The target is a DUF5615 domain-containing protein from Chloroflexota.

Target sequence: MKEEDNKTPPKLLLDEHIWLYLAKLLREQGFDVTHVNEVDLVATPDNKIMEYAISKKMAVVTFNIKDYIPLAIQYVEDGKEHYGVVVSKELSRGELQKRVIKLLKNVTAEELMNSVRYL

Starting minibinder sequence: DDDEEDDPEIEKEIQRMYKSVYRYVKKRKKKGDDSEESRKKTREMIQELYEYIIHHAKKQDKDDDD

Modelled complex:
Amino acid sequence: MKEEDNKTPPKLLLDEHIWLYLAKLLREQGFDVTHVNEVDLVATPDNKIMEYAISKKMAVVTFNIKDYIPLAIQYVEDGKEHYGVVVSKELSRGELQKRVIKLLKNVTAEELMNSVRYL
Amino acid sequence: DDDEEDDPEIEKEIQRMYKSVYRYVKKRKKKGDDSEESRKKTREMIQELYEYIIHHAKKQDKDDDD
Repeated sequence: MKEEDNKTPPKLLLDEHIWLYLAKLLREQGFDVTHVNEVDLVATPDNKIMEYAISKKMAVVTFNIKDYIPLAIQYVEDGKEHYGVVVSKELSRGELQKRVIKLLKNVTAEELMNSVRYL
Repeated sequence: DDDEEDDPEIEKEIQRMYKSVYRYVKKRKKKGDDSEESRKKTREMIQELYEYIIHHAKKQDKDDDD
């Protein structure tokens, strides 16, 4: 009757510098992935993107290590929760797709909460 | 060459460092410890984590166009 889910993949919000089509590709594979362009968040301050992600229980995936790591840490200082920050150096489109799929298949939403992961 | 990835040990170290900051801050707040010494230690832990991550990224970006 009920199948206990063994793993709940994280929901992802892809930053504006990430290849827009990747979100569609991953959704076609059954993952919950949104690009900031799809929700009109392009050119939006990083703290507002973070707030949006939290409101939708999404982890942020970004190449902008310089800005998002301090944001994640400020959440720790403030005693506030978040659903994850995934940072990466810039990667080719194929390599990025491969690593994001690996993340989605191997890390649960619960494991990603209040954490930072490097792709 | 392009297959030279950050090893799982790098990601594990980042996770370990972030968890250490998280646990320390939670402990501080539970005790009501808002001293300058505790704040300074928190900033130092945060700086180490940030520098570790940036150093990794910067090593690959340094040879690129600024």

All structures and outcomes here are computed predictions, and none was measured.

Round 1. The starting binder has no reliable placement on the target, so I46 and Y50, in its second helix, have no known partners. What does I46R+Y50I do?

Prediction: Predicted affinity increases greatly, and this becomes the best design so far. R46 lies against target P70 and I73, and I50 against I69 and P70. Isoleucine and arginine's long carbon stem plausibly suit this nonpolar patch, though their contributions cannot be separated.

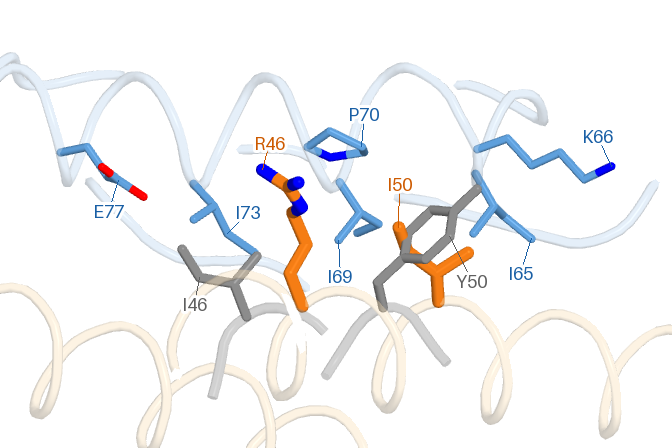
I46R+Y50I near target I69, P70 and I73, with old side chains gray, new ones orange and target residues blue. Each close-up shows one of several predicted models, with close polar atoms joined by dashes; only those that persist from model to model count as bonds in the text.

Round 2. Binder Y18 touches target I73, S115 and V116; V25 touches V76 and E77; R46 meets P70 and I73; and L49 meets I69. How does Y18R+V25I+R46F+L49M fare?

Prediction: It ranks far lower, with no dependable binding geometry. Putting a charge in place of Y18's ring beside nonpolar residues is one possible cause.

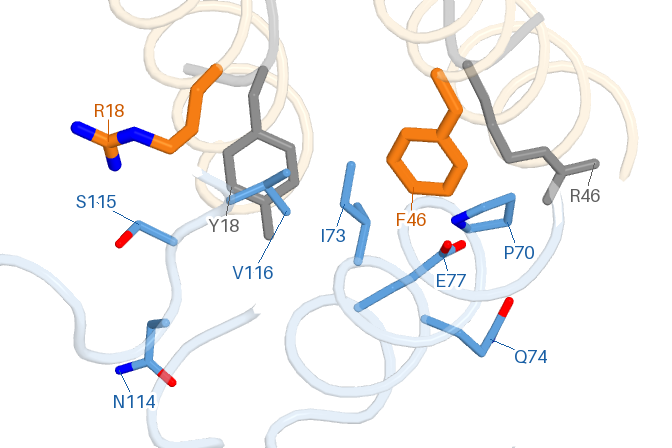
Y18R and R46F with target P70, I73, S115 and V116.

Round 3. In the binder's first helix, I14 rests on target Y118, while R46 still covers P70 and I73. What follows from I14Y+R46A?

Prediction: The pair is expected to reduce affinity. Y14 still meets Y118, but A46 only grazes I69 and I73. Binder Y18 also loses target I73, and binder I53 loses I69. Thinner packing may be responsible.

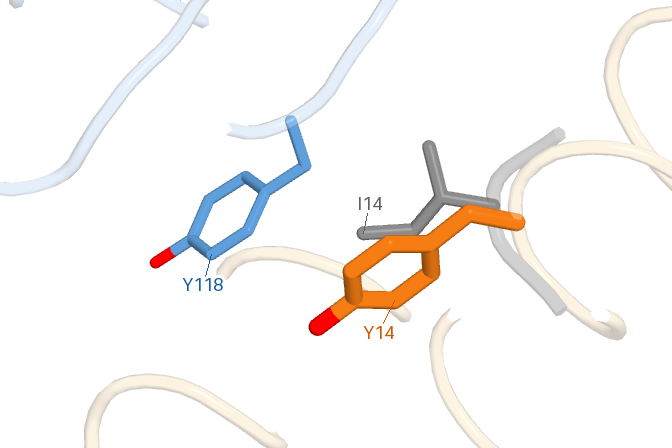
I14Y beside target Y118.

Round 4. Binder R28, in the first helix, forms a salt bridge with target E77. What is the effect of R28S?

Prediction: Predicted affinity decreases. Serine is short and uncharged and holds no lasting contact. The lost charge pair probably outweighs binder Y18's new packing and backbone hydrogen bond at target A72.

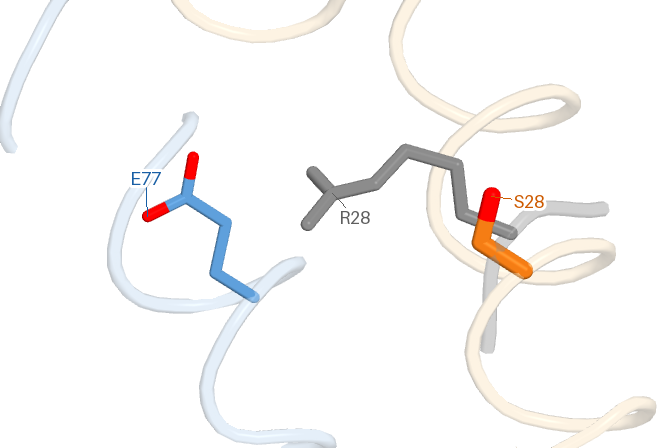
R28S beside target E77.

Round 5. Binder A57, in the second helix, sits against target K89. How does A57I compare?

Prediction: It is predicted to strengthen binding and is carried forward. I57 keeps K89 and also reaches target Y118, although binder I53 leaves I69. The larger side chain likely fills space between the lysine's stem and the aromatic ring.

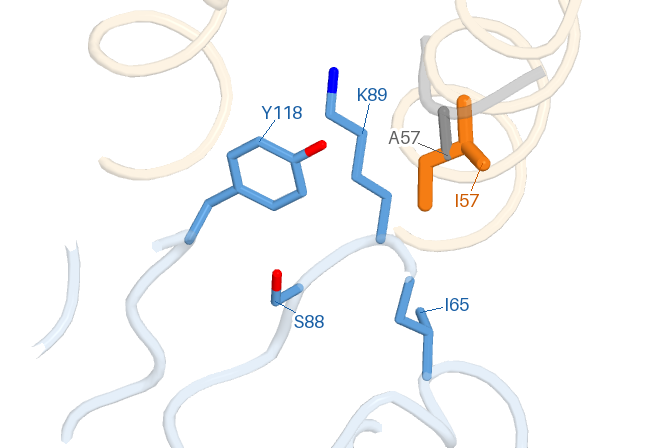
A57I with target K89 and Y118.

Round 6. Binder Y22, in the first helix, leans on target V76. What happens with Y22L?

Prediction: The mutation is predicted to be highly damaging. L22 still touches V76, while binder Q15 loses target R117. Tyrosine's shape or hydroxyl may matter, but the contacts hardly explain so large a drop.

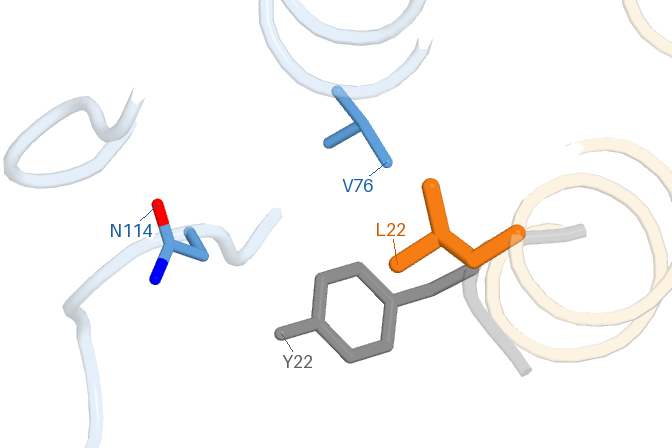
Y22L with target V76 and N114.

Round 7. Binder K29 only brushes the target from V76 to G79, where a helix turns into a loop. What does K29N bring?

Prediction: It is expected to enhance affinity and joins the best design so far. N29 hydrogen-bonds to the backbone of target V76, and binder K26 now packs against that valine. A short amide may suit the exposed backbone at this helix end.

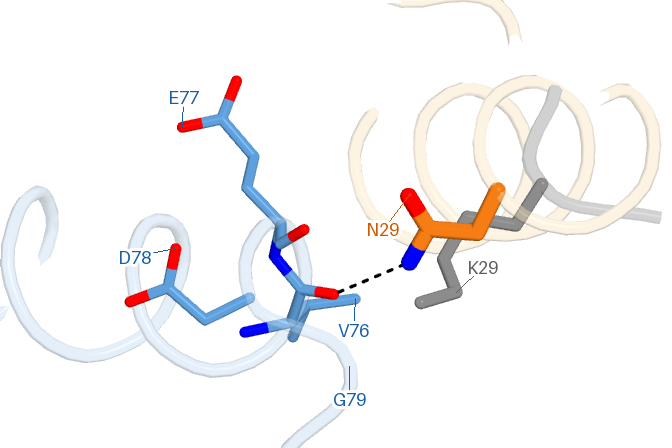
K29N with target V76 through G79.

Round 8. Binder D6, in a loop, has no regular partner; Q15 touches target R117, R28 pairs with E77, and I50 covers I69 and P70. How does D6L+Q15R+R28Q+I50H rank?

Prediction: It ranks far lower and cannot be placed reliably. R28Q removes a charge pair, and Q15R could bring like charges together, but no single cause is isolated.

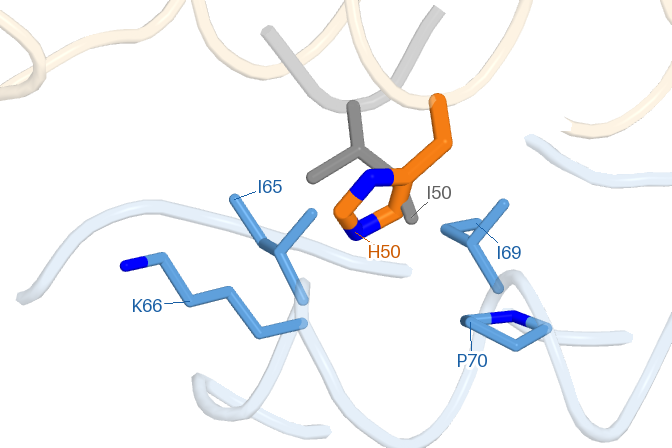
I50H with target I65, K66, I69 and P70.

Round 9. Binder E11, early in the first helix, just grazes target Y118. What comes of E11M?

Prediction: Predicted affinity decreases sharply. M11 contacts target I65, K89 and Y118, but the binder shifts. Despite some gains, its I14, V21 and K26 lose target Y118, I73 and V76, respectively. The long methionine may fit only by displacing the helix.

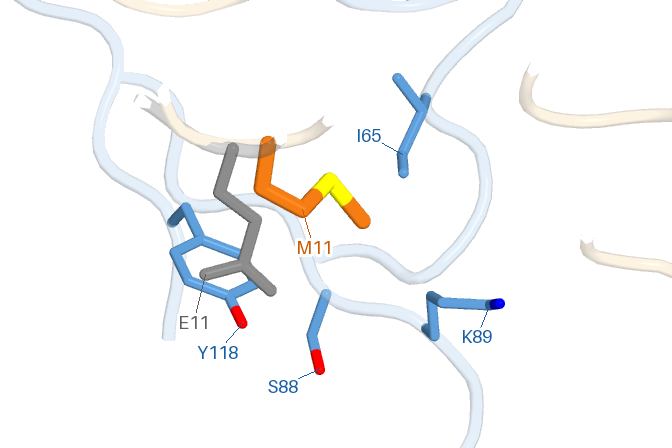
E11M with target I65, K89 and Y118, the old binder overlaid on the new pose.

Round 10. Binder D6 is unpartnered, Y22 now touches target V76 and N114, I50 meets I69 and P70, and I57 meets K89. What does D6Y+Y22F+I50T+I57M do?

Prediction: It is predicted to weaken binding greatly, leaving no trustworthy arrangement. Three packing residues change at once, so the cause is unclear.

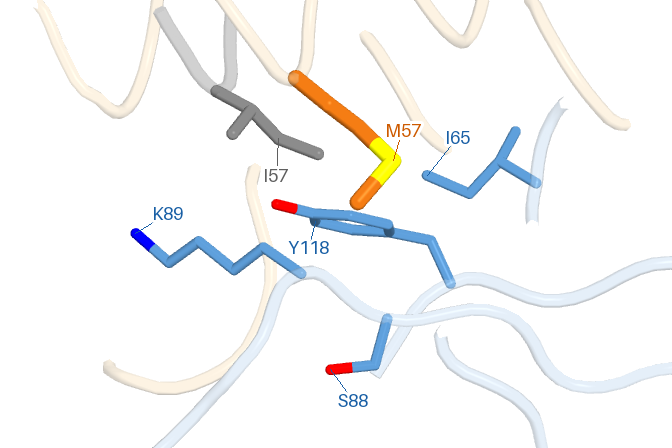
I57M with target I65, K89 and Y118.

Round 11. Binder E11 grazes target Y118, V25 touches V76 and E77, and R46 and I50 cover I69, P70 and I73 between them. How does E11D+V25Y+R46G+I50E fare?

Prediction: It is predicted to be tolerated, without gain, and is not kept. D11 forms a salt bridge with target R117 and a hydrogen bond to Y118's backbone, and Y25 also reaches G79. G46 makes little contact, E50 retains only I69, and N29 loses its hydrogen bond. Gains may offset losses, so neither R46 nor I50 appears indispensable.

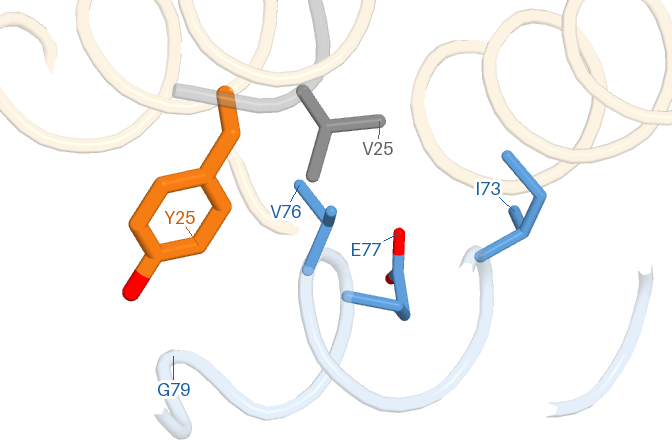
V25Y with target V76, E77 and G79.

Round 12. Binder D6 has no steady contact, N29 bonds to target V76's backbone, R46 touches P70 and I73, and I53 touches I65 and Y118. What follows from D6H+N29R+R46M+I53T?

Prediction: The combination is expected to reduce affinity greatly. H6 and R29 hydrogen-bond to the backbone of target Y118 and E77, respectively, and M46 keeps both partners. However, binder T53 and H56 both lose Y118. Poorer packing there may contribute, though the contacts leave the size of the drop unexplained.

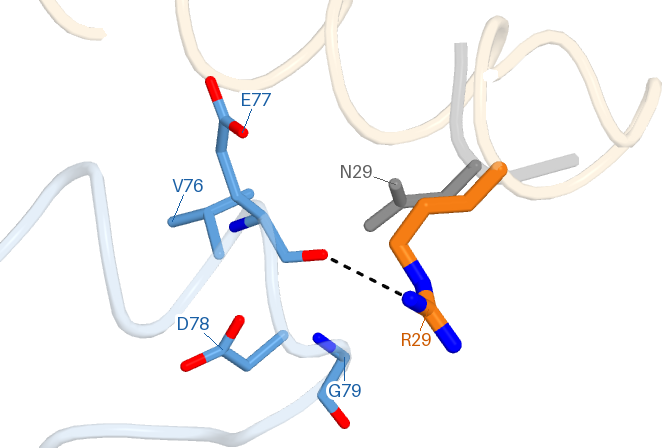
N29R with target V76 through G79.

Round 13. Binder E11 brushes target Y118, and I14 packs against it. What is the effect of E11I+I14W?

Prediction: Predicted affinity is essentially unchanged, and the pair is set aside. I11 packs on Y118, and W14 spreads across target I69, V87, V116, R117 and Y118. Binder D6 gains a salt bridge with K89, but L49 loses I69 and H56 loses Y118. Tryptophan's bulk may cost as much as it adds.

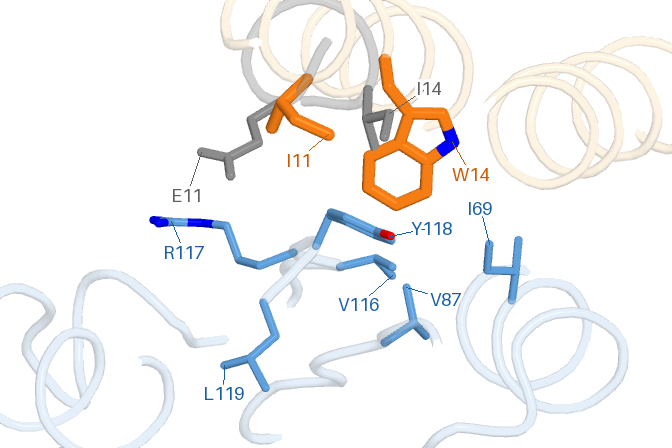
E11I+I14W with target I69, V87 and V116 through Y118.

Round 14. Binder E11 and I14 again border target Y118, while S38 and D64, in the second helix, lack steady contacts. How does E11A+I14F+S38A+D64E compare?

Prediction: It is predicted to be advantageous and becomes the best design so far. F14 reaches the same residues as tryptophan did, while binder L49 keeps I69. Binder D6 pairs with K89, and H56 loses Y118. A11 only grazes Y118, and A38 and E64 stay off the interface. Phenylalanine's fit is a plausible explanation, but it is not tested alone.

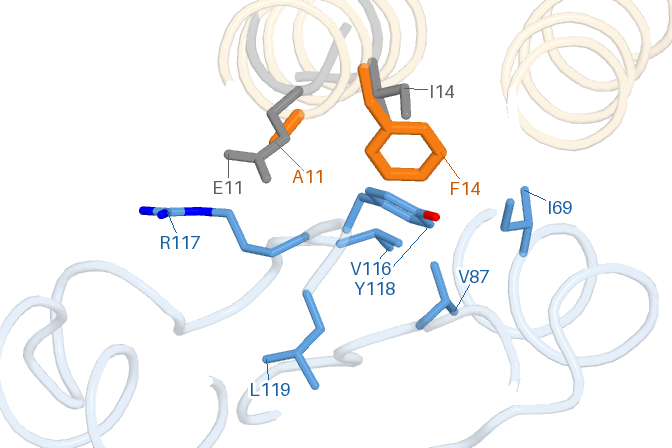
E11A+I14F with target I69, V87 and V116 through Y118.

Round 15. Binder Q60, in the second helix, hydrogen-bonds to target K89. What does Q60E do?

Prediction: It ranks about level, so Q60 stays. E60 forms a salt bridge with K89, perhaps worth little more than the hydrogen bond once the charge is partly removed from water.

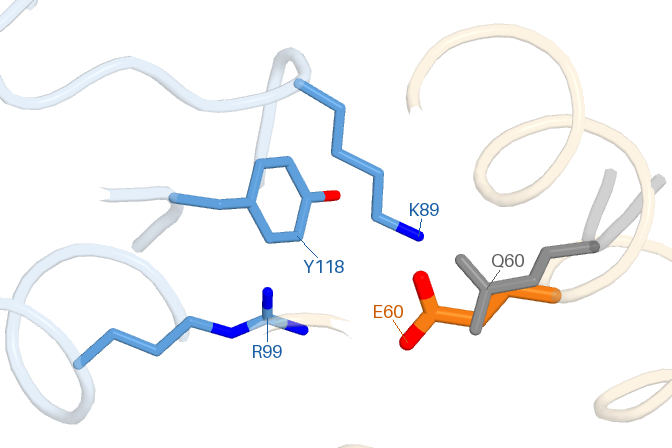
Q60E with target K89, R99 and Y118.

Round 16. In the binder's loop, E4 brushes target E95 and R99, and E5 brushes R99; A11 grazes Y118, and L49 packs on I69. What comes of E4L+E5D+A11N+L49E?

Prediction: Predicted affinity decreases steeply, and no convincing placement remains. A charge at 49 beside nonpolar I69 is a suspect, although E50 is tolerated near that residue in round 11.

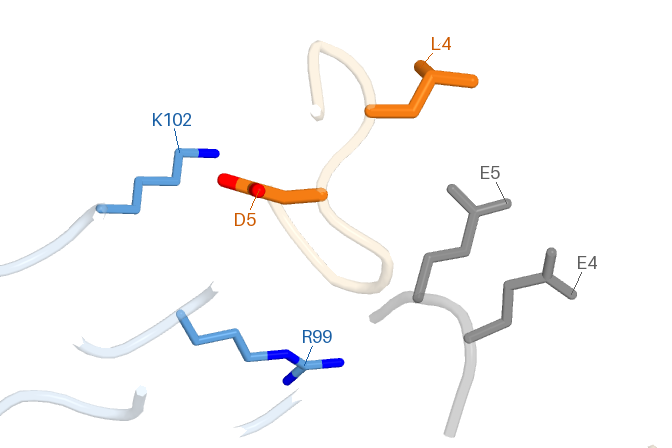
E4L and E5D near target R99 and K102, the variant overlaid on the earlier design's pose.

Round 17. Binder N29 bonds to target V76's backbone, and I54 rests on K66. How does N29R+I54F fare?

Prediction: The pair is predicted to be neutral and is not adopted. R29 lies against target D78 and G79, and F54 adds I65 to K66, while binder I57 loses Y118. One packing contact may simply replace another.

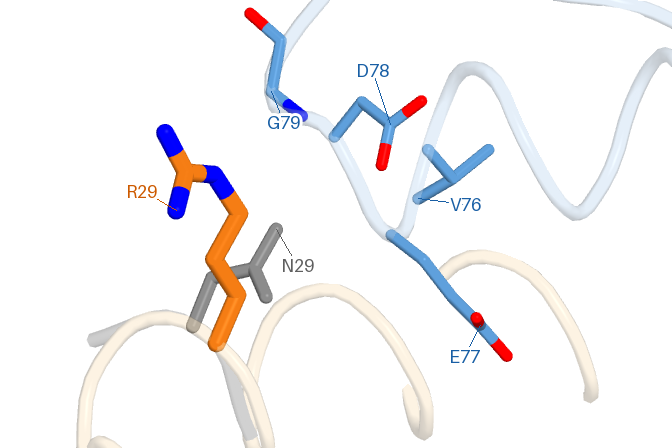
N29R with target V76, E77, D78 and G79.

Round 18. With binder N29 still bonded to target V76's backbone, what does N29R do alone?

Prediction: Affinity is expected to stay about the same, and N29 is retained. R29 hydrogen-bonds to target E77's backbone and touches G79, apparently an even exchange. It is therefore unlikely to explain round 12 by itself.

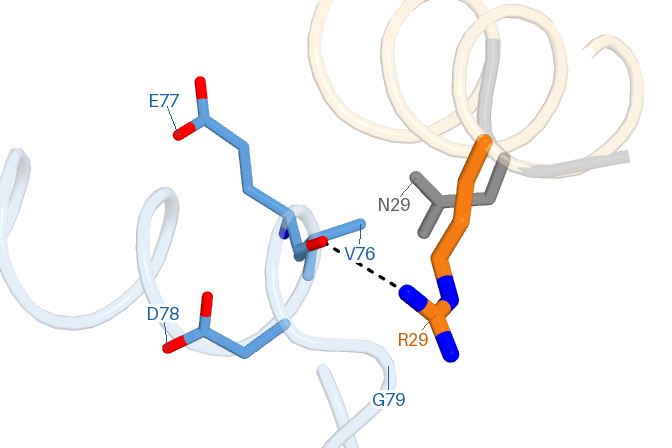
N29R alone, with target V76 through G79.

The best design overall comes from round 14 and carries E11A+I14F+K29N+S38A+I46R+Y50I+A57I+D64E. It ranks far higher than the start and has a confidently predicted interface.

Final sequence: DDDEEDDPEIAKEFQRMYKSVYRYVKKRNKKGDDSEEARKKTREMRQELIEYIIHHIKKQDKDEDD

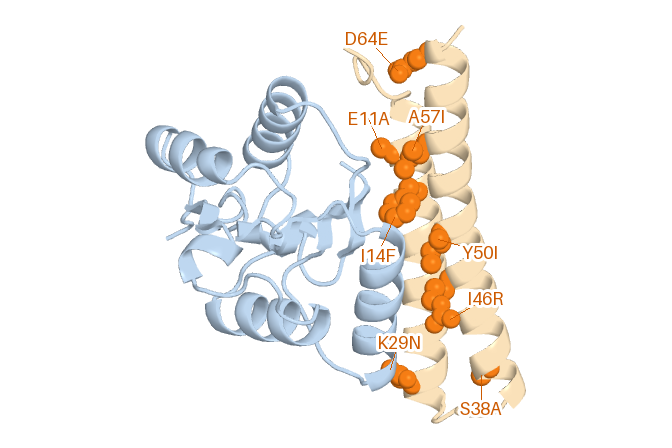
The whole final complex, with the target pale blue, the binder pale orange and side chains that differ from the start as orange spheres.

The predictions favor broad nonpolar packing from both binder helices. On the first, F14 covers target I69, V87 and V116 through Y118, Y18 meets S115 and V116, V21 meets I73, and Y22 and V25 meet V76. Tyrosine is strongly preferred to leucine at 22. On the second, L49, I50 and I53 cover target I65, I69, P70 and Y118, and isoleucine at 57 suits K89 and Y118 better than alanine. Positions 46 and 50 allow some latitude when other contacts are gained.

Around this core, the predictions favor a positive charge at binder 28 for target E77, asparagine or arginine at 29 near the target's backbone, and glutamine or glutamate at 60 for K89. In the final model, binder D6 also pairs with target K89 and R99, and D3 hydrogen-bonds to S92. The predictions argue against methionine at 11, leucine at 22 and serine at 28, and against adding bulk that gains contacts only by costing its neighbors theirs.